# Side-chain swaps in a minibinder against Nuclear receptor 2C2-associated protein

The target is Nuclear receptor 2C2-associated protein from Neoptera, or possibly one domain of it.

Target sequence: MSSVLKNGFECKVSSVFNRDNQQFGKKYMFDGSDETCWNSAQGSPQFVSLQLPQEVTIERIVIQFQGGFVGQDCMFSSTRENGEKNDDVPFYPEDVNTLQVFKLPSGVIAKKFSVIFNRSTDFFGRIVIYKLDAFSG

Starting binder sequence: PTQEEENLETLRELRESIRRHQRGLAEQIQKVIENGPSPAGLRMVAYIADIIEENLDFGKEFVKEISQ

Computed backbone of the complex, before any changes:
Amino acid sequence: MSSVLKNGFECKVSSVFNRDNQQFGKKYMFDGSDETCWNSAQGSPQFVSLQLPQEVTIERIVIQFQGGFVGQDCMFSSTRENGEKNDDVPFYPEDVNTLQVFKLPSGVIAKKFSVIFNRSTDFFGRIVIYKLDAFSG
Amino acid sequence: PTQEEENLETLRELRESIRRHQRGLAEQIQKVIENGPSPAGLRMVAYIADIIEENLDFGKEFVKEISQ
Repeated sequence: MSSVLKNGFECKVSSVFNRDNQQFGKKYMFDGSDETCWNSAQGSPQFVSLQLPQEVTIERIVIQFQGGFVGQDCMFSSTRENGEKNDDVPFYPEDVNTLQVFKLPSGVIAKKFSVIFNRSTDFFGRIVIYKLDAFSG
Repeated sequence: PTQEEENLETLRELRESIRRHQRGLAEQIQKVIENGPSPAGLRMVAYIADIIEENLDFGKEFVKEISQ
């Protein structure tokens, strides 16, 4: 079992609350802290996109949300190195604070992937994430 | 759907969002109690509290609008 993020990645998010990257930016999903997080702005959809240095096989994604700001009607979207788009995979988080694991039906080969939150348990569409990771094996 | 049906659905969604955020606030306060205050932990408490206040303000204005 190995994180696909261990060899580096580029991250893009749909928005950051108040555009304040220092307090609420994307880096806080990957810093190992259980107290710092990415807070999106309001609106739907929200997303996190990750670009890897090379293709990997992804078998699971893990996400820890802040309860109340949890994605609903979510999609895992991914693309091969040659630009070919894989089939989207829906996933359905629970409104809890604990780390959640979402298994993909079969390993997905990708160089870029996104988690897309089409709705949120927050009335204004906000998403808050403490941790985002993905694994092979 | 009628305007009344849309208004009731808006109120249902707001009610559930408030319930979820109140639970999240209580849980985050408990985390601060257990772990001690940190700048990030206190910031999350303040953030959720501000969101709840926004929802309540929206609710008050929305009720005024649909009452006219």

Nothing here was measured: all structures and effects on binding are computational predictions.

## The middle of each helix

According to the structural model, Y47→N in the binder's second helix greatly decreases binding. The tyrosine rests against the target's F17, N39, F69 and V128, whereas with asparagine the binder cannot be placed reliably on the target. The small amide presumably cannot replace a broad ring on this largely hydrophobic patch. The starting sequence remains the current lead.

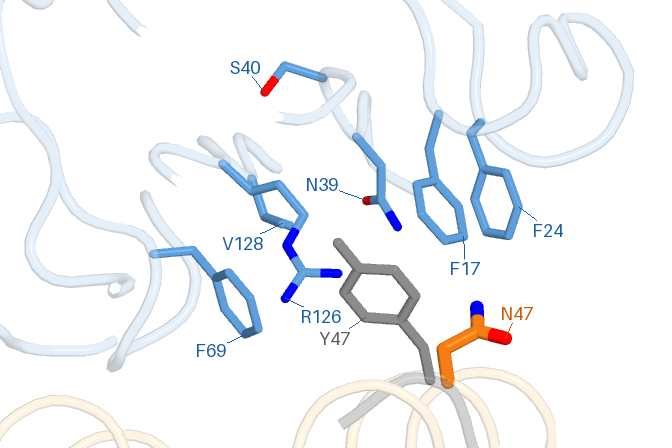
Y47→N, with the old side chain in gray, the new one in orange and target residues, including F17, N39, F69 and V128, in blue. Dashes in these pictures mark polar contacts in a single prediction; a bond that most other predictions lack is treated as absent in the text.

From what the model says, R20→D in the first helix likely diminishes binding. Arginine forms a salt bridge with the target's D95 and a hydrogen bond to the backbone of its T121. Aspartate still touches these residues, but loses the bonds and brings a negative charge close to D95. That reversal probably outweighs the hydrogen bonds gained elsewhere, and the swap is dropped.

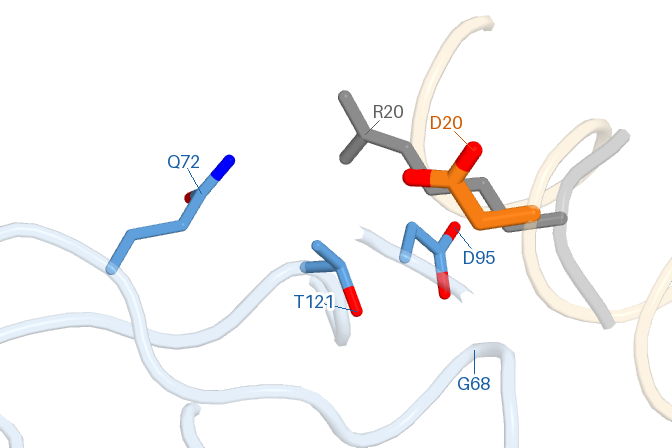
R20→D beside target residues D95 and T121.

S17→V + R43→M + I48→L, spanning both helices, appears to impair predicted binding severely. Valine stays against the target's F123 but loses serine's hydrogen bond to its backbone. Methionine preserves arginine's contact with target Q23 and F24, while leucine keeps target Q66 and adds F69. The binder's T10 and L14 also lose touch with F123. Weaker anchoring there may contribute, but no single swap can be blamed, and none is kept.

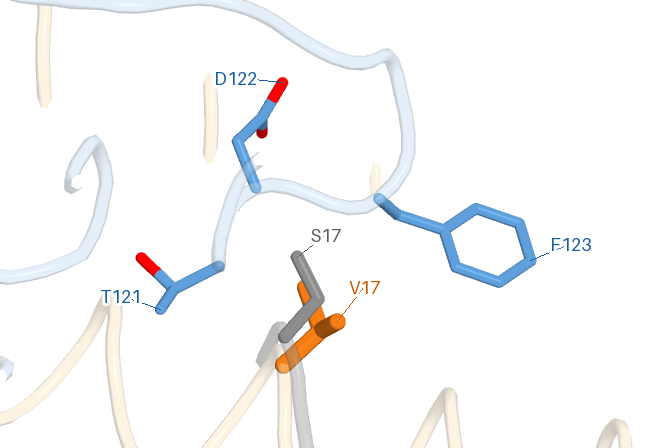
S17→V with target residues T121, D122 and F123.

If the second helix is given Y47→W + E54→G + F58→Q, the binder is expected to bind far worse. Tryptophan reaches the same target residues as tyrosine, but glycine gives up the salt bridge to target R126, and glutamine touches target F124 without reaching F123. The salt bridge from binder R20 to target D95 also disappears. These losses could explain the result, leaving tryptophan's own effect unknown. The current lead is unchanged.

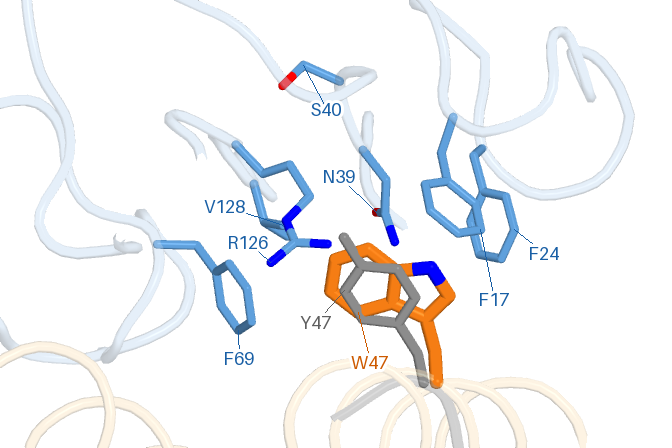
Y47→W among target residues F17, N39, F69 and V128.

## Around the target's N97 and F69

According to the structural model, E27→L in the first helix increases binding. Glutamate's hydrogen bond to the target's N97 gives way to a glancing contact, and binder E54 now lies against target F124. The contacts do not clearly explain the gain, though removing a carboxylate may lower the cost of shedding water at the interface. This design becomes the current lead.

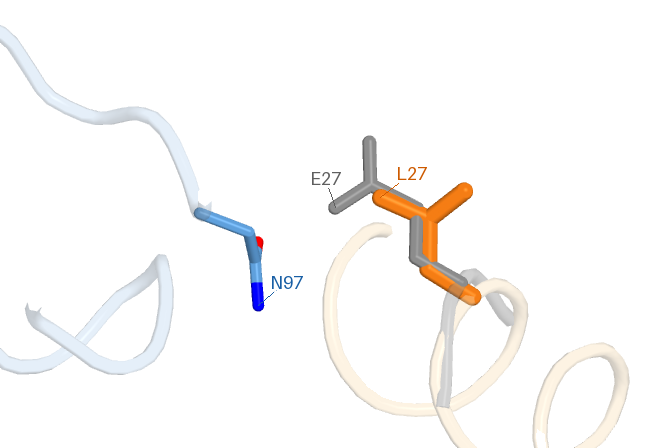
E27→L next to target residue N97.

The model suggests that I51→W in the second helix sharply diminishes binding. Isoleucine sits against the target's F69 and R126; tryptophan keeps R126 but exchanges F69 for F17. Nearby, binder Y47 loses target N39 and binder M44 loses target Q66, so the rigid indole may be displacing its neighbors. The swap is discarded.

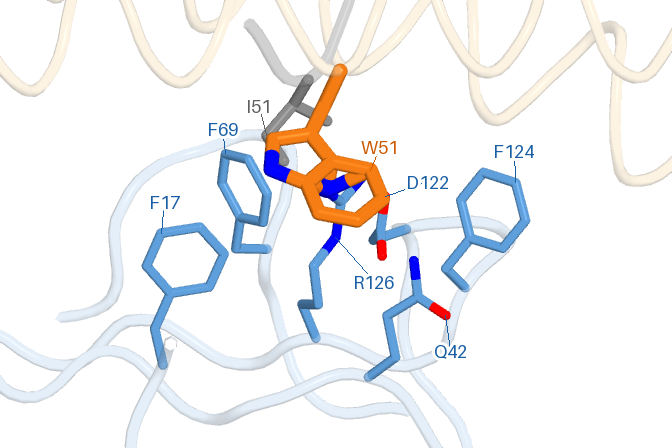
I51→W with target residues F17, F69 and R126.

H21→M in the first helix appears to impair modelled binding. Histidine fits against the target's G68, F69 and D122 and hydrogen-bonds to D122. Methionine loses that bond and the G68 contact, while the adjacent binder R20 loses its bonds to target D95 and T121. Nonpolar contact alone seems insufficient here, so histidine stays.

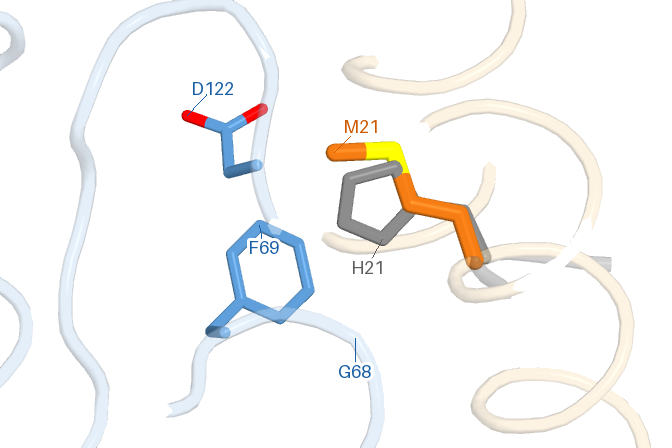
H21→M facing target residues G68, F69 and D122.

## Either side of the binder's connecting loop

If the binder is given N35→S, at the end of its first helix, it is predicted to bind about as well as the current lead. Asparagine only grazes the target's E35, and serine makes no lasting contact, which suggests that the position contributes little. The swap is not carried forward.

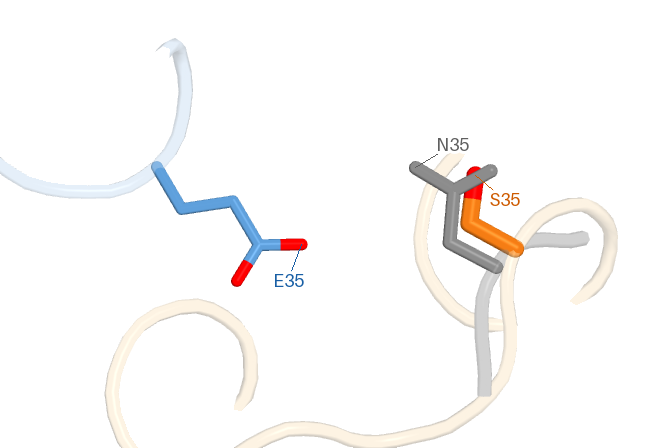
N35→S near target residue E35.

According to the structural model, M44→Q in the second helix strongly decreases binding. Methionine lies against the target's Q66, whereas glutamine meets its C37 instead. Farther away, binder R20 and R23 lose their salt bridges to target D95. A polar amide may seat poorly where the similarly sized thioether fits, shifting the wider interface. Methionine is retained.

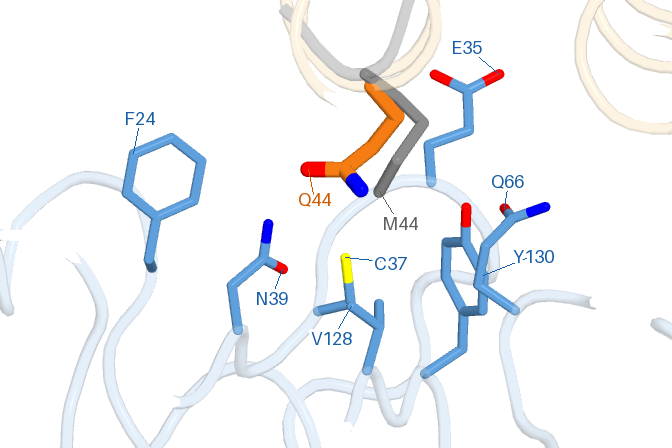
M44→Q with target residues including C37, Q66 and Y130.

From what the model says, Y47→L in the second helix likely diminishes binding by a wide margin. Leucine holds on to the target's F17 but no longer reaches N39, F69 or V128. Taken with the asparagine design, this suggests that the patch needs the reach and flat face of an aromatic ring, beyond simple hydrophobicity. The current lead keeps tyrosine.

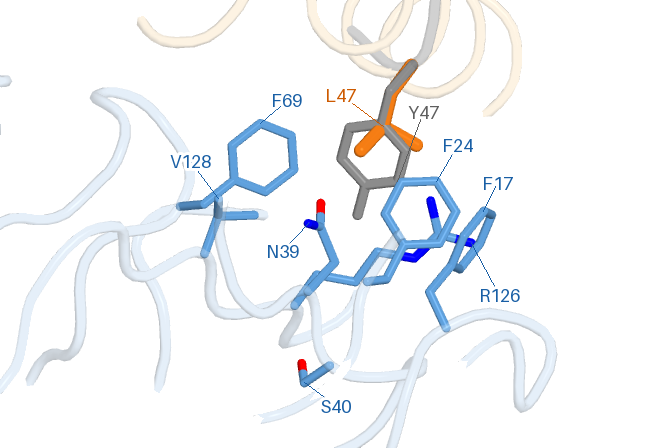
Y47→L amid target residues F17, N39, F69 and V128.

## The target loop from D122 to R126

N55→Q in the second helix appears to improve predicted binding. Asparagine only brushes the target's D122, F123 and F124. Glutamine, longer by one methylene, hydrogen-bonds to D122 and settles against F124. The extra reach probably accounts for the gain, even though binder R20 loses its hydrogen bond to the backbone of target T121. Q55 joins L27 in the current lead.

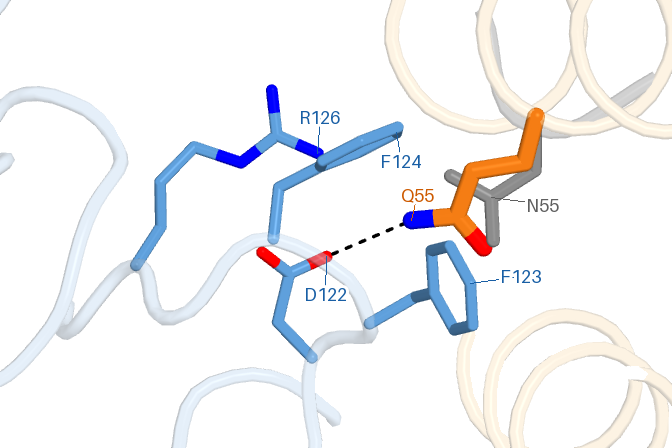
N55→Q alongside target residues D122, F123 and F124.

Given Q28→N + A46→R + I51→R, the binder is expected to bind the target better. In the first helix, N28 hydrogen-bonds to target Q66, which glutamine only skimmed. In the second, position 46 has no stable target contact before or after. R51 keeps isoleucine's contacts with target F69 and R126 and adds F17, despite placing a positive charge near R126. Its flexible chain may fit where tryptophan's ring does not, but the gain cannot be assigned to any one swap. All three enter the current lead.

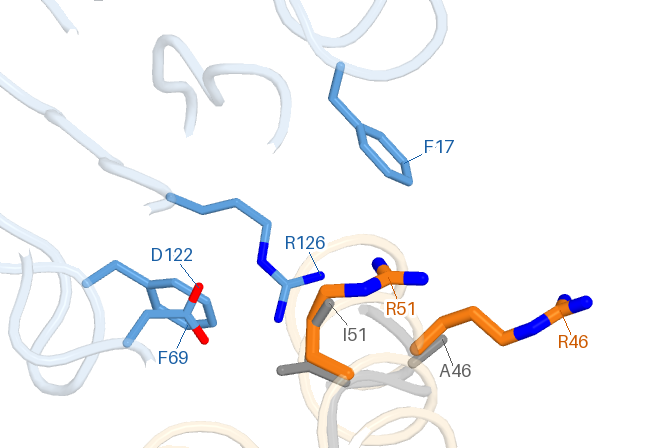
I51→R and A46→R, with target residues F17, F69, D122 and R126.

According to the structural model, H21→F in the first helix greatly decreases binding. Phenylalanine covers the target's G68, F69 and D122 as histidine does, but cannot hydrogen-bond to D122. Binder Q55 also loses its bond to D122, and binder S17 its bond to the backbone of target F123. As with methionine, the likely deficit is histidine's polar ring nitrogen, and the swap is rejected.

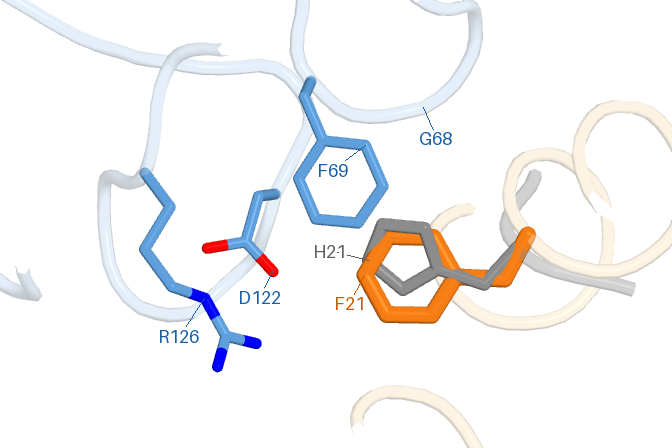
H21→F against target residues G68, F69 and D122.

## The target's Q66 and its F123–F124 pair

The model indicates that G24→A in the first helix likely has no appreciable effect on binding. Glycine sits at the fringe of target Q66, and alanine adds only a light touch on G67. Elsewhere, gains and losses may cancel: binder H21 acquires a hydrogen bond to the backbone of target G68, while binder R20 and Q55 lose theirs to target T121 and D122. Glycine stays.

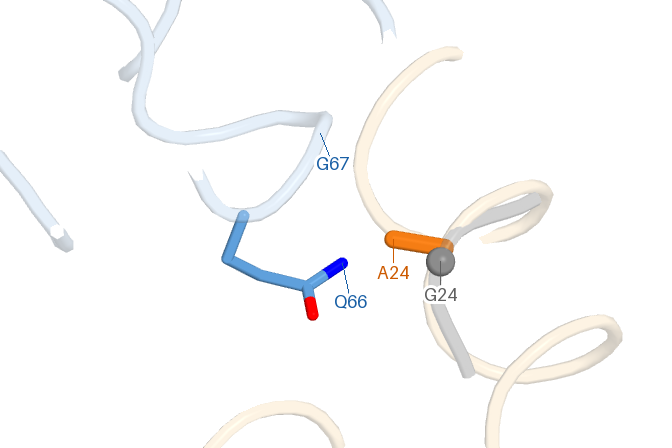
G24→A beside target residues Q66 and G67.

M44→W in the second helix appears to impair computed binding severely. Tryptophan keeps the contact with target Q66 and adds C37. However, binder N28 and S38 lose their hydrogen bonds to target Q66 and E35, and binder R43 parts from target F24. Together with the glutamine design, this points to a site suited to a slim, nonpolar chain. The swap is set aside.

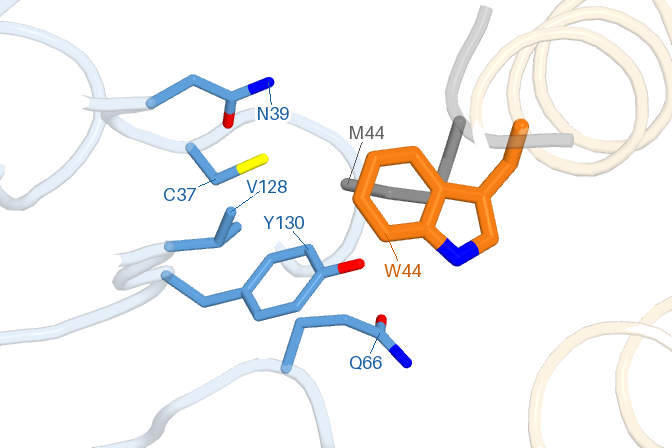
M44→W with target residues including C37, N39 and Q66.

If the binder is given F58→D, farther along the second helix, it is predicted to bind far worse. Phenylalanine nestles against the target's F123 and F124, whereas aspartate retains only F124. Binder L14 also loses F123, and binder Q55 its hydrogen bond to target D122. A small, charged group is probably a poor partner for these aromatic rings, and the current lead stands.

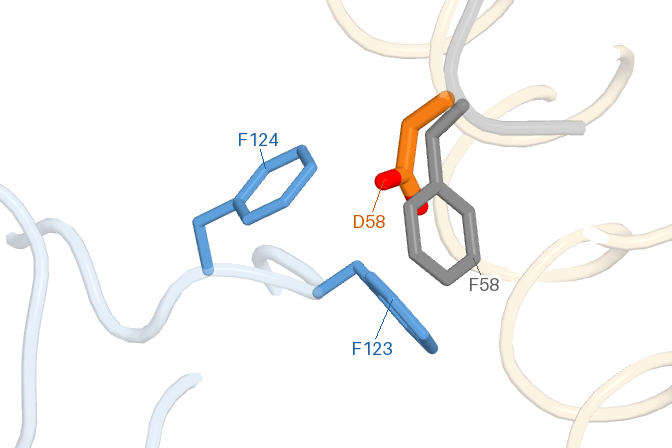
F58→D facing target residues F123 and F124.

## The interface as a whole

The best design carries E27→L + Q28→N + A46→R + I51→R + N55→Q. It is predicted to bind far better than the starting sequence, and its interface is modelled with confidence.

Final binder sequence: PTQEEENLETLRELRESIRRHQRGLALNIQKVIENGPSPAGLRMVRYIADRIEEQLDFGKEFVKEISQ

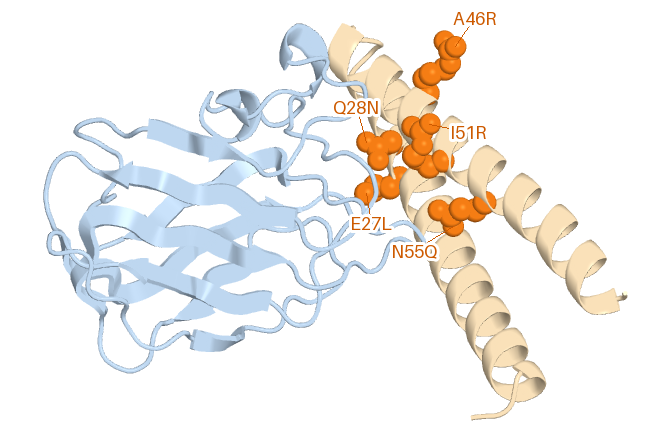
The final complex, with the target in pale blue, the binder in pale orange and side chains that differ from the start as orange spheres.

The predictions favor a binder whose second helix supplies well-fitted hydrophobic groups: tyrosine at 47 over the target's F17, F69 and V128, phenylalanine at 58 against its F123 and F124, and methionine at 44 beside its Q66. The target's acidic residues favor polar partners, with histidine at 21 and glutamine at 55 bonding to D122, and arginine at 20 pairing with D95. Leucine is preferred to glutamate at binder position 27. The binder's S17, N28, R51 and E54 make plausible contacts, but their support comes only from combined swaps, while the small changes tried at 24 and 35 matter little.

The predictions argue against aspartate at 20 or 58, smaller nonaromatic residues at 47, tryptophan at 44 or 51, glutamine at 44, and side chains at 21 that cannot donate a hydrogen bond to the target's D122.